# Editing a minibinder against an Imm1 family immunity protein

The target is an Imm1 family immunity protein from Klenkia terrae.

Target sequence: MSTGTDVTMTWDGDGDRDPLSAPTTTDLTAAIERLDGARWSLVTVHRADGDLVVGGSAARGLIVYADLGPGRCWTALGTDRAGEDEVELVAGGQPGNYPSRVVLGLDAAVAAAAAFLTTGSLAPEIGWEEN

Starting binder: MSKTKKFFLKLLEALDFVEKNGYEKLPREYRIVAHFAKYKSKLYEKGFDIKKMDIEEAKKIVKEILRN

Folding the sequences together gives this model.
């Protein structure tokens, strides 16, 4: 059974923060809520069996990407799974244009990240597209 | 050096790695960089995807961006 001691959380907004060992779901939620697409624009959950990143802005939209290994990479889908409208977001300090289908609201992004933190699995109630 | 230049240099490192070793061996850190590269404005309209495009073409695009 995975424990919190095998897991870390990092930020990529300015590159200065030490990893947080054994993050709780409260720690993760707070980190995602702080994403503003400027000072803070990426949070990564690191597990032995994969990484999940949340990027963007809690207010403007968030992207969630999970890397469970080569050929096992997934991007979370928002409620409009066919949406192609471009949304400008900054993730990991890098401006980009994201199709609206991969842009999540805060609650969905937190749910996806918390599920990964606790189980190492993709949240089953969320759509995922393979990358 | 700017954050954007650092991003593209790391992307070029990832492309060099793929050329020598294949995508399936690419370390996770580089796969994450490659994922976000798909959405960058200078790459997005070109359909940039390290998994699908000719590796020499991908390298040319990144090198040209770094020269300008």
């Amino acid at each position: 059974m995975s424990t919190g001691t095998d897991v870390t959380m990092t930020w990529d907004g300015d590159g200065d923060r030490d990893p947080l060992s054994a993050p709780t779901t409260t720690d993760l939620t707070a980190a995602i809520e702080r994403l503003d697409g400027a000072r803070w624009s990426l949070v990564t959950v690191h597990r032995a069996d994969g990484d999940l990143v949340v990027g963007g802005s809690a207010a403007r939209g968030l992207i969630v990407y999970a890397d469970l290994g080569p050929g096992r990479c997934w991007t979370a889908l928002g409620t409009d799974r066919a949406g192609e409208d471009e949304v400008e977001l900054v993730a990991g300090g890098q401006p980009g244009n994201y199709p609206s289908r991969v842009v999540l609201g805060l609650d969905a992004a937190v749910a996806a990240a918390a599920a990964f933190l606790t189980t190492g699995s993709l949240a089953p109630e969320i759509g995922w597209e393979e990358n | 050096m700017s954050k954007t230049k650092k991003f593209f240099l790391k992307l070029l490192e990832a492309l060099d790695f793929v050329e020598k070793n294949g995508y399936e061996k690419l370390p996770r850190e580089y796969r994450i960089v490659a994922h976000f590269a798909k959405y960058k404005s200078k790459l997005y309209e070109k359909g940039f995807d390290i998994k699908k495009m000719d590796i020499e073409e991908a390298k040319k695009i990144v090198k040209e961006i770094l020269r300008n």

Nothing here is measured in an experiment: all structures and effects on binding are a model's predictions.

## 1. Tyr44→Lys

In the binder's third helix, Tyr44 rests against the target's Glu86 and Asn97. What does lysine do in its place?

The variant ranks better, and the edit is kept. Lys44 forms a salt bridge with Glu86 and a hydrogen bond to Asn97's backbone, while binder Arg28 loses its salt bridge to target Asp67. Lysine suits an acidic neighbor, though the gain may instead come from removing the bulky ring.

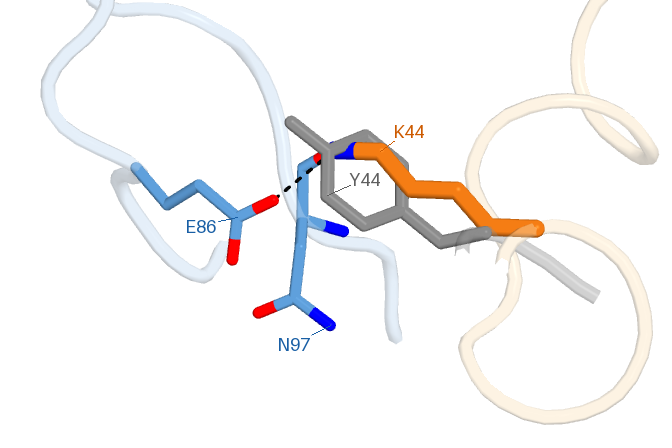
Tyr44→Lys, with the old side chain gray, the new one orange, and target Glu86 and Asn97 blue. Each close-up shows one of several predicted models, with close polar atoms joined by dashes; the description keeps to bonds found in a majority of the models.

## 2. Arg28→Lys

Binder Arg28, in the second helix, touches target Gly50 and Asp67, pairs with Asp51, and hydrogen-bonds to the backbone of Arg47 and Ala48. How does lysine compare?

It ranks about the same, so arginine stays. Lys28 keeps only the contact and salt bridge with Asp51, suggesting that this charge pair matters more than arginine's wider reach.

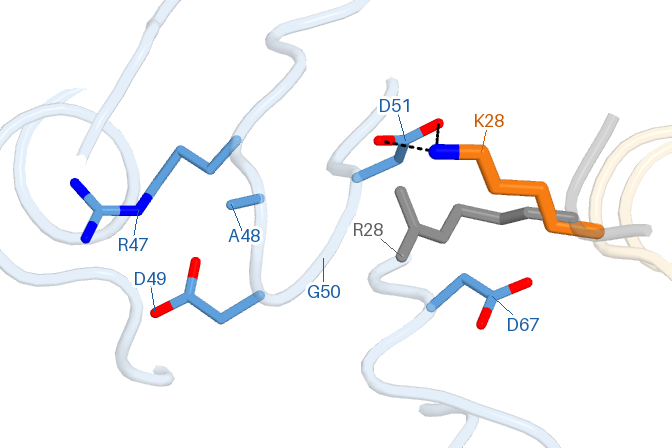
Arg28→Lys beside target Arg47 through Asp51 and Asp67.

## 3. Val33→Ile and His35→Phe

In the binder's second helix, Val33 has no lasting target contact, while His35 lies against target Tyr65. What happens when both change?

The pair is predicted to boost binding, and both edits carry forward. Ile33 still has no steady partner, whereas Phe35 meets target Ile63, Tyr65 and Asn131. A larger, nonpolar ring plausibly suits this patch, but neither edit is tested alone.

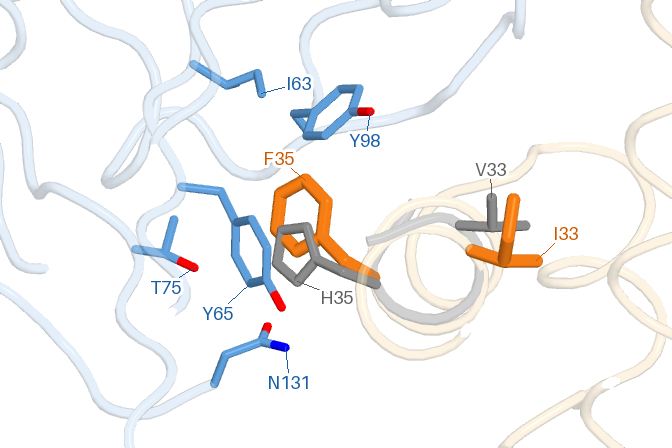
Val33→Ile and His35→Phe, with target Ile63, Tyr65, Thr75, Tyr98 and Asn131.

## 4. Arg28→Leu

Binder Arg28 now sits against target Gly50, Asp51 and Asp67, with a salt bridge to Asp51. What is the effect of leucine here?

The predicted effect is negative, and arginine remains. Leu28 touches both aspartates but cannot form a salt bridge. This acidic patch appears to prefer a positive partner.

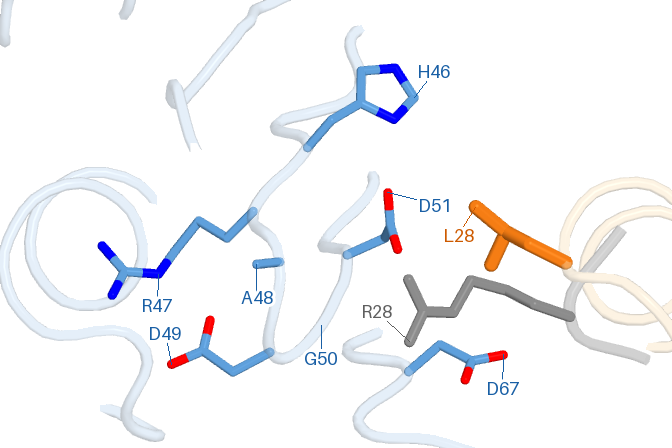
Arg28→Leu near target His46 through Asp51 and Asp67.

## 5. Phe36→Lys

From the binder's second helix, Phe36 presses against target Leu42 and Ala91. How does a lysine fare there?

It ranks far worse and is dropped. Lys36 only grazes target Leu42, Ala91 and Gly92. The likely cost is lost hydrophobic packing, along with a charge placed on a nonpolar surface.

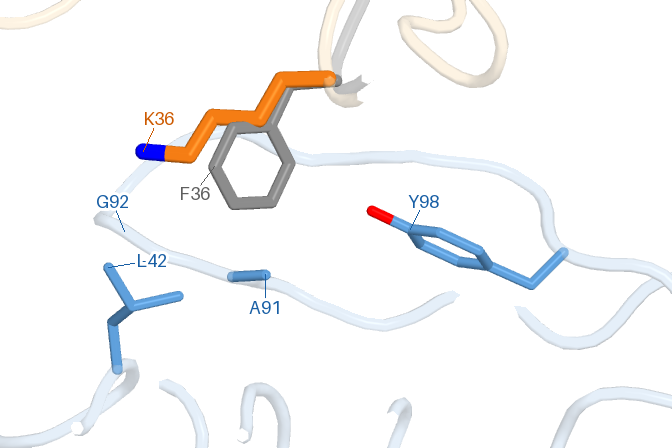
Phe36→Lys with target Leu42, Ala91, Gly92 and Tyr98.

## 6. Lys40→Gln

Binder Lys40, in the loop after the second helix, hydrogen-bonds to target Gln94. What follows from making it glutamine?

The edit is expected to help and joins the best design so far. Gln40 keeps the hydrogen bond and also nestles against Gln94. Elsewhere, binder Thr4 gains a hydrogen bond to Gln94, and binder Phe35 and Phe36 reach target Thr75 and Val53, respectively. A neutral amide, able to both donate and accept hydrogen bonds, may fit Gln94 more closely.

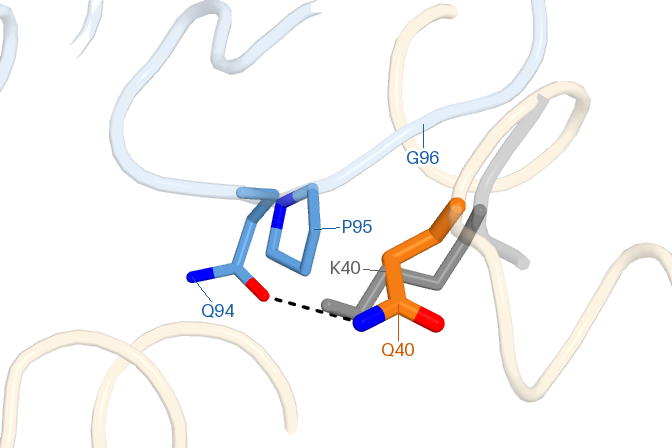
Lys40→Gln beside target Gln94, Pro95 and Gly96.

## 7. Phe35→Met and Ser41→Asp

Binder Phe35 covers target Ile63, Tyr65, Thr75 and Asn131. Ser41, opening the binder's third helix, hydrogen-bonds to target Asn97 and the backbone of Pro95. What do these edits do together?

They are predicted to diminish binding, and neither is kept. Met35 retains only Tyr65. Asp41 still bonds to Pro95 and Asn97 but brings its negative charge near target Glu88. Lost packing, repulsion or both could be responsible.

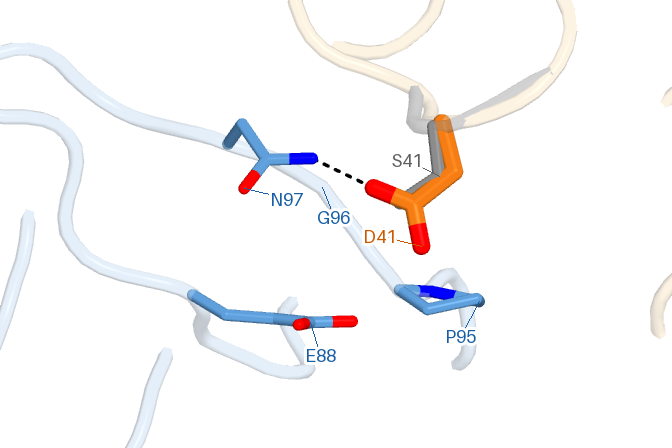
Ser41→Asp with target Glu88, Pro95, Gly96 and Asn97.

## 8. Phe35→Tyr

Suppose binder Phe35, on that same patch around target Tyr65, gains a hydroxyl. Where does the variant rank?

It comes out roughly level, and phenylalanine stays. Tyr35 contacts target Tyr65 and Asn131 but no longer Ile63 or Thr75. Either aromatic ring seems sufficient here.

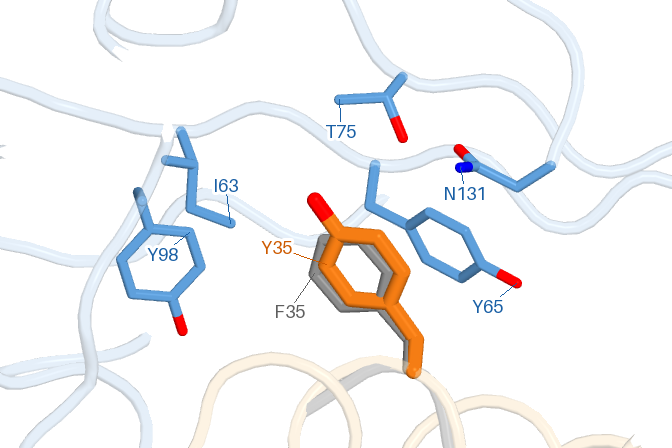
Phe35→Tyr among target Ile63, Tyr65, Thr75, Tyr98 and Asn131.

## 9. Lys44→Pro

Binder Lys44 pairs with target Glu86 and hydrogen-bonds to Asn97's backbone. What does proline do at this helical position?

The predicted effect is neutral, so lysine is retained. Pro44 makes no persistent target contact, which suggests that the salt bridge is dispensable and that the earlier gain may have come from removing tyrosine. The contacts do not explain why proline is tolerated.

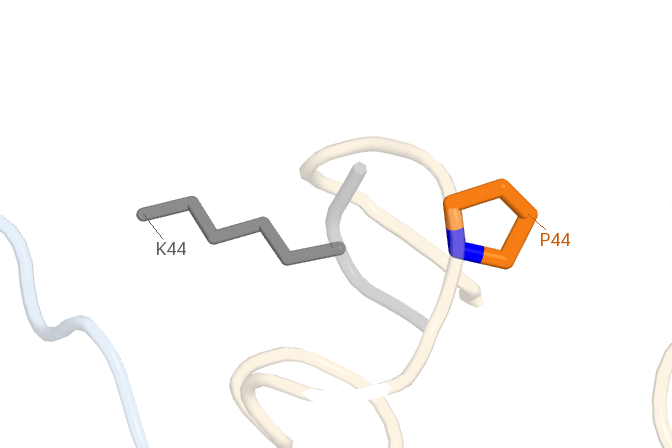
Lys44→Pro, with the old binder laid onto the new pose and no target residue close enough to draw.

## 10. Glu24→Asp

Glu24, in a binder loop, only brushes target Pro70. Does shortening it matter?

The ranking hardly moves, and the edit is set aside. Asp24 brushes Pro70 just as lightly, probably sitting too far out for length to count.

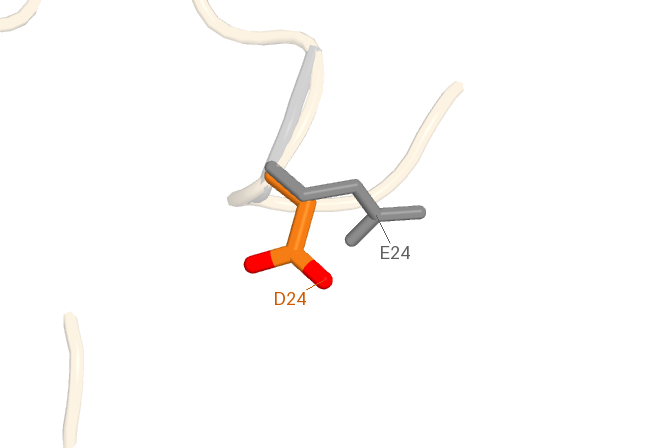
Glu24→Asp, with no target residue near enough to show.

## 11. Phe7→Ile and Phe36→Tyr

Phe7, in the binder's first helix, leans on target Gln94. Binder Phe36 now contacts target Leu42, Val53, Ile63, Ala91 and Gly92. What comes of replacing both?

This variant ranks far worse and is discarded. Ile7 still meets Gln94, but Tyr36 keeps only Gly92, and binder Gln40 loses its hydrogen bond to Gln94. Disturbing both patches may explain the drop, though the blame cannot be assigned to either edit.

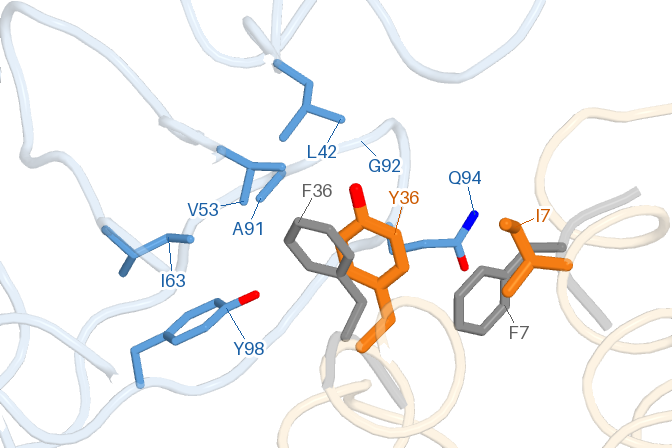
Phe7→Ile and Phe36→Tyr, with target residues including Leu42, Val53, Ile63, Ala91, Gly92 and Gln94.

## 12. Phe7→Ser

What if the only edit replaces binder Phe7, the ring against target Gln94, with serine?

That is expected to hurt, so phenylalanine remains. Ser7 still touches Gln94, but binder Thr4 and Gln40 both lose their hydrogen bonds to it. The large ring may hold Gln94 in position for those partners.

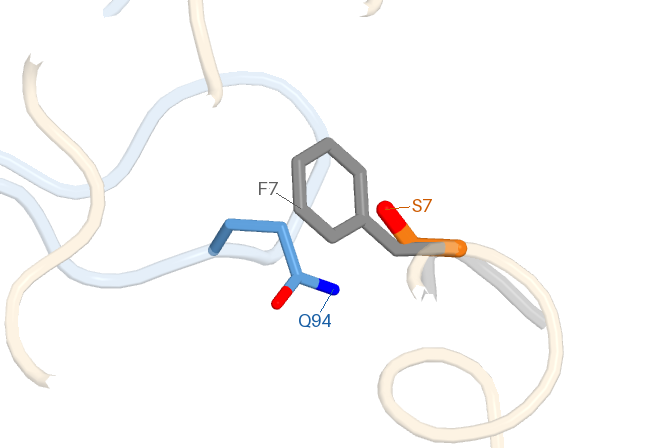
Phe7→Ser beside target Gln94.

## 13. Ser41→Arg

Binder Ser41 hydrogen-bonds to target Asn97 and to Pro95's backbone. How does a long, positive side chain compare?

Predicted binding is essentially unchanged, and serine stays. Arg41 gains a salt bridge to target Glu88, rests on Pro95 and keeps the bond between the backbones, but gives up serine's side-chain hydrogen bonds. These gains and losses may cancel.

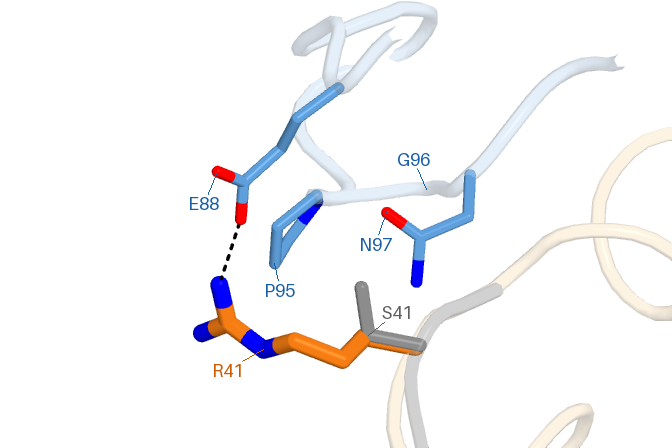
Ser41→Arg with target Glu88, Pro95, Gly96 and Asn97.

## 14. Glu24→Lys

Binder Glu24 skims target Pro70. What does reversing its charge do?

The variant ties, roughly, with the best design so far and is not adopted. Lys24 makes the same faint contact, so charge seems unimportant at this edge.

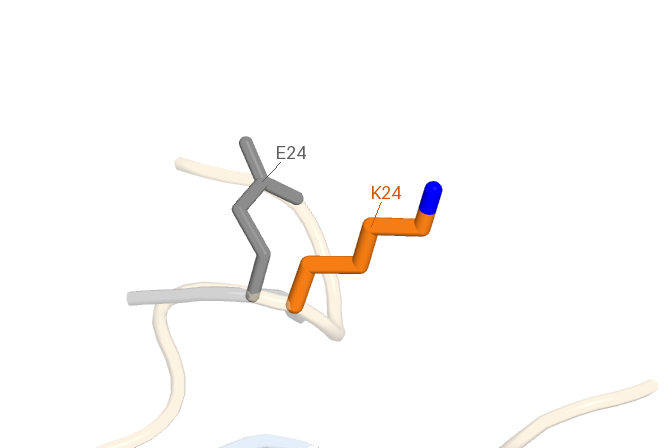
Glu24→Lys, with no target residue within drawing range.

## 15. Ser41→Leu

What happens if binder Ser41, with its hydrogen bonds to target Pro95 and Asn97, becomes nonpolar leucine?

The edit is expected neither to help nor to hurt, and is left out. Leu41 lies along target Pro95, Gly96 and Asn97 and preserves the backbone bond to Pro95. That bond needs no particular side chain, which may explain the tolerance.

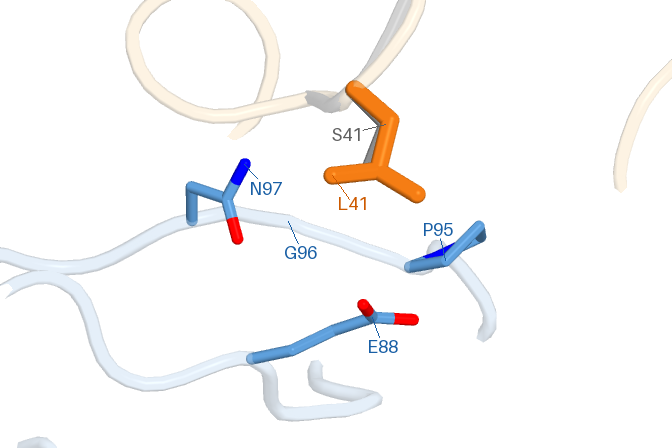
Ser41→Leu near target Glu88, Pro95, Gly96 and Asn97.

## 16. Phe36→Tyr

Binder Phe36 sits among target Leu42, Val53, Ile63, Ala91 and Gly92. How does tyrosine fare when binder Phe7 is left intact?

It ranks about the same, and phenylalanine is retained. Tyr36 holds on to Leu42, Ala91 and Gly92. The large loss in variant 11 therefore probably reflects Phe7→Ile or the combination of edits.

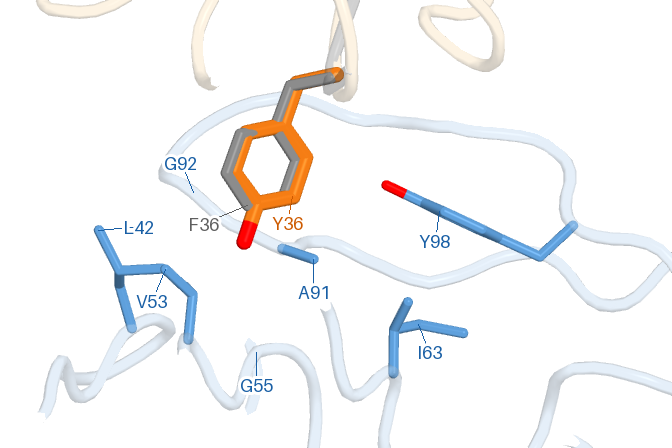
Phe36→Tyr among target residues including Leu42, Val53, Ile63, Ala91 and Gly92.

## 17. Ile55→Lys

Ile55, in the binder's fourth helix, has no regular contact with the target. What does lysine change?

No real change in binding is predicted, and the edit is not kept. Lys55 also lacks a steady target partner, the likely reason it matters so little.

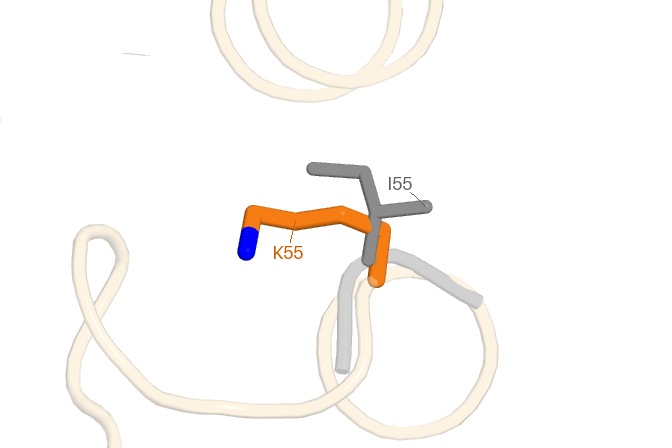
Ile55→Lys, with no target residue close enough to appear.

## The resulting design and what the target favors

Variant 6 is the best overall, carrying Val33→Ile, His35→Phe, Lys40→Gln and Tyr44→Lys. It ranks far better than the starting binder, and its interface is predicted with confidence.

Final binder: MSKTKKFFLKLLEALDFVEKNGYEKLPREYRIIAFFAKYQSKLKEKGFDIKKMDIEEAKKIVKEILRN

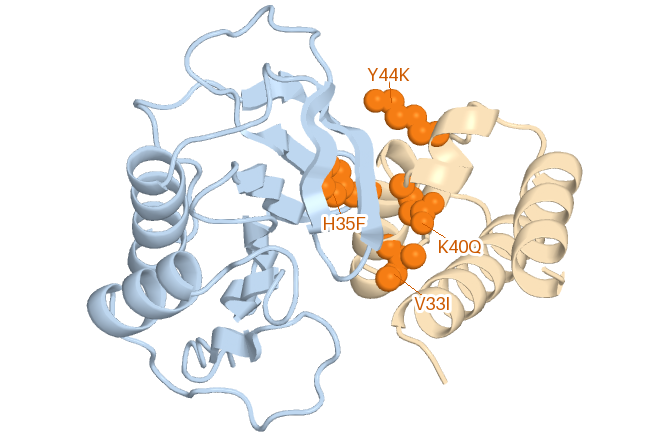
The final complex, with the target pale blue, the binder pale orange, and side chains that differ from the start as orange spheres.

The predictions favor aromatic rings at binder positions 35 and 36, the first against target Tyr65 and Asn131, the second on the nonpolar patch around Leu42 and Ala91. Phenylalanine serves at both, and tyrosine is tolerated at either singly. Around target Gln94, they favor binder Phe7 and Gln40, with Thr4 adding a hydrogen bond. Binder position 28 does best with arginine or lysine facing target Asp51.

Binder Arg31 pairs with target Asp67, and binder Tyr39 bonds backbone to backbone with target Asn97, though no edit tests either. Binder position 44 prefers lysine to tyrosine without seeming to need the salt bridge. Positions 24 and 55 tolerate the edits tried, and position 41 accepts serine, arginine or leucine.

The predictions argue against lysine at binder position 36, leucine at 28 and serine at 7, and against pairing Phe7→Ile with Phe36→Tyr or Phe35→Met with Ser41→Asp.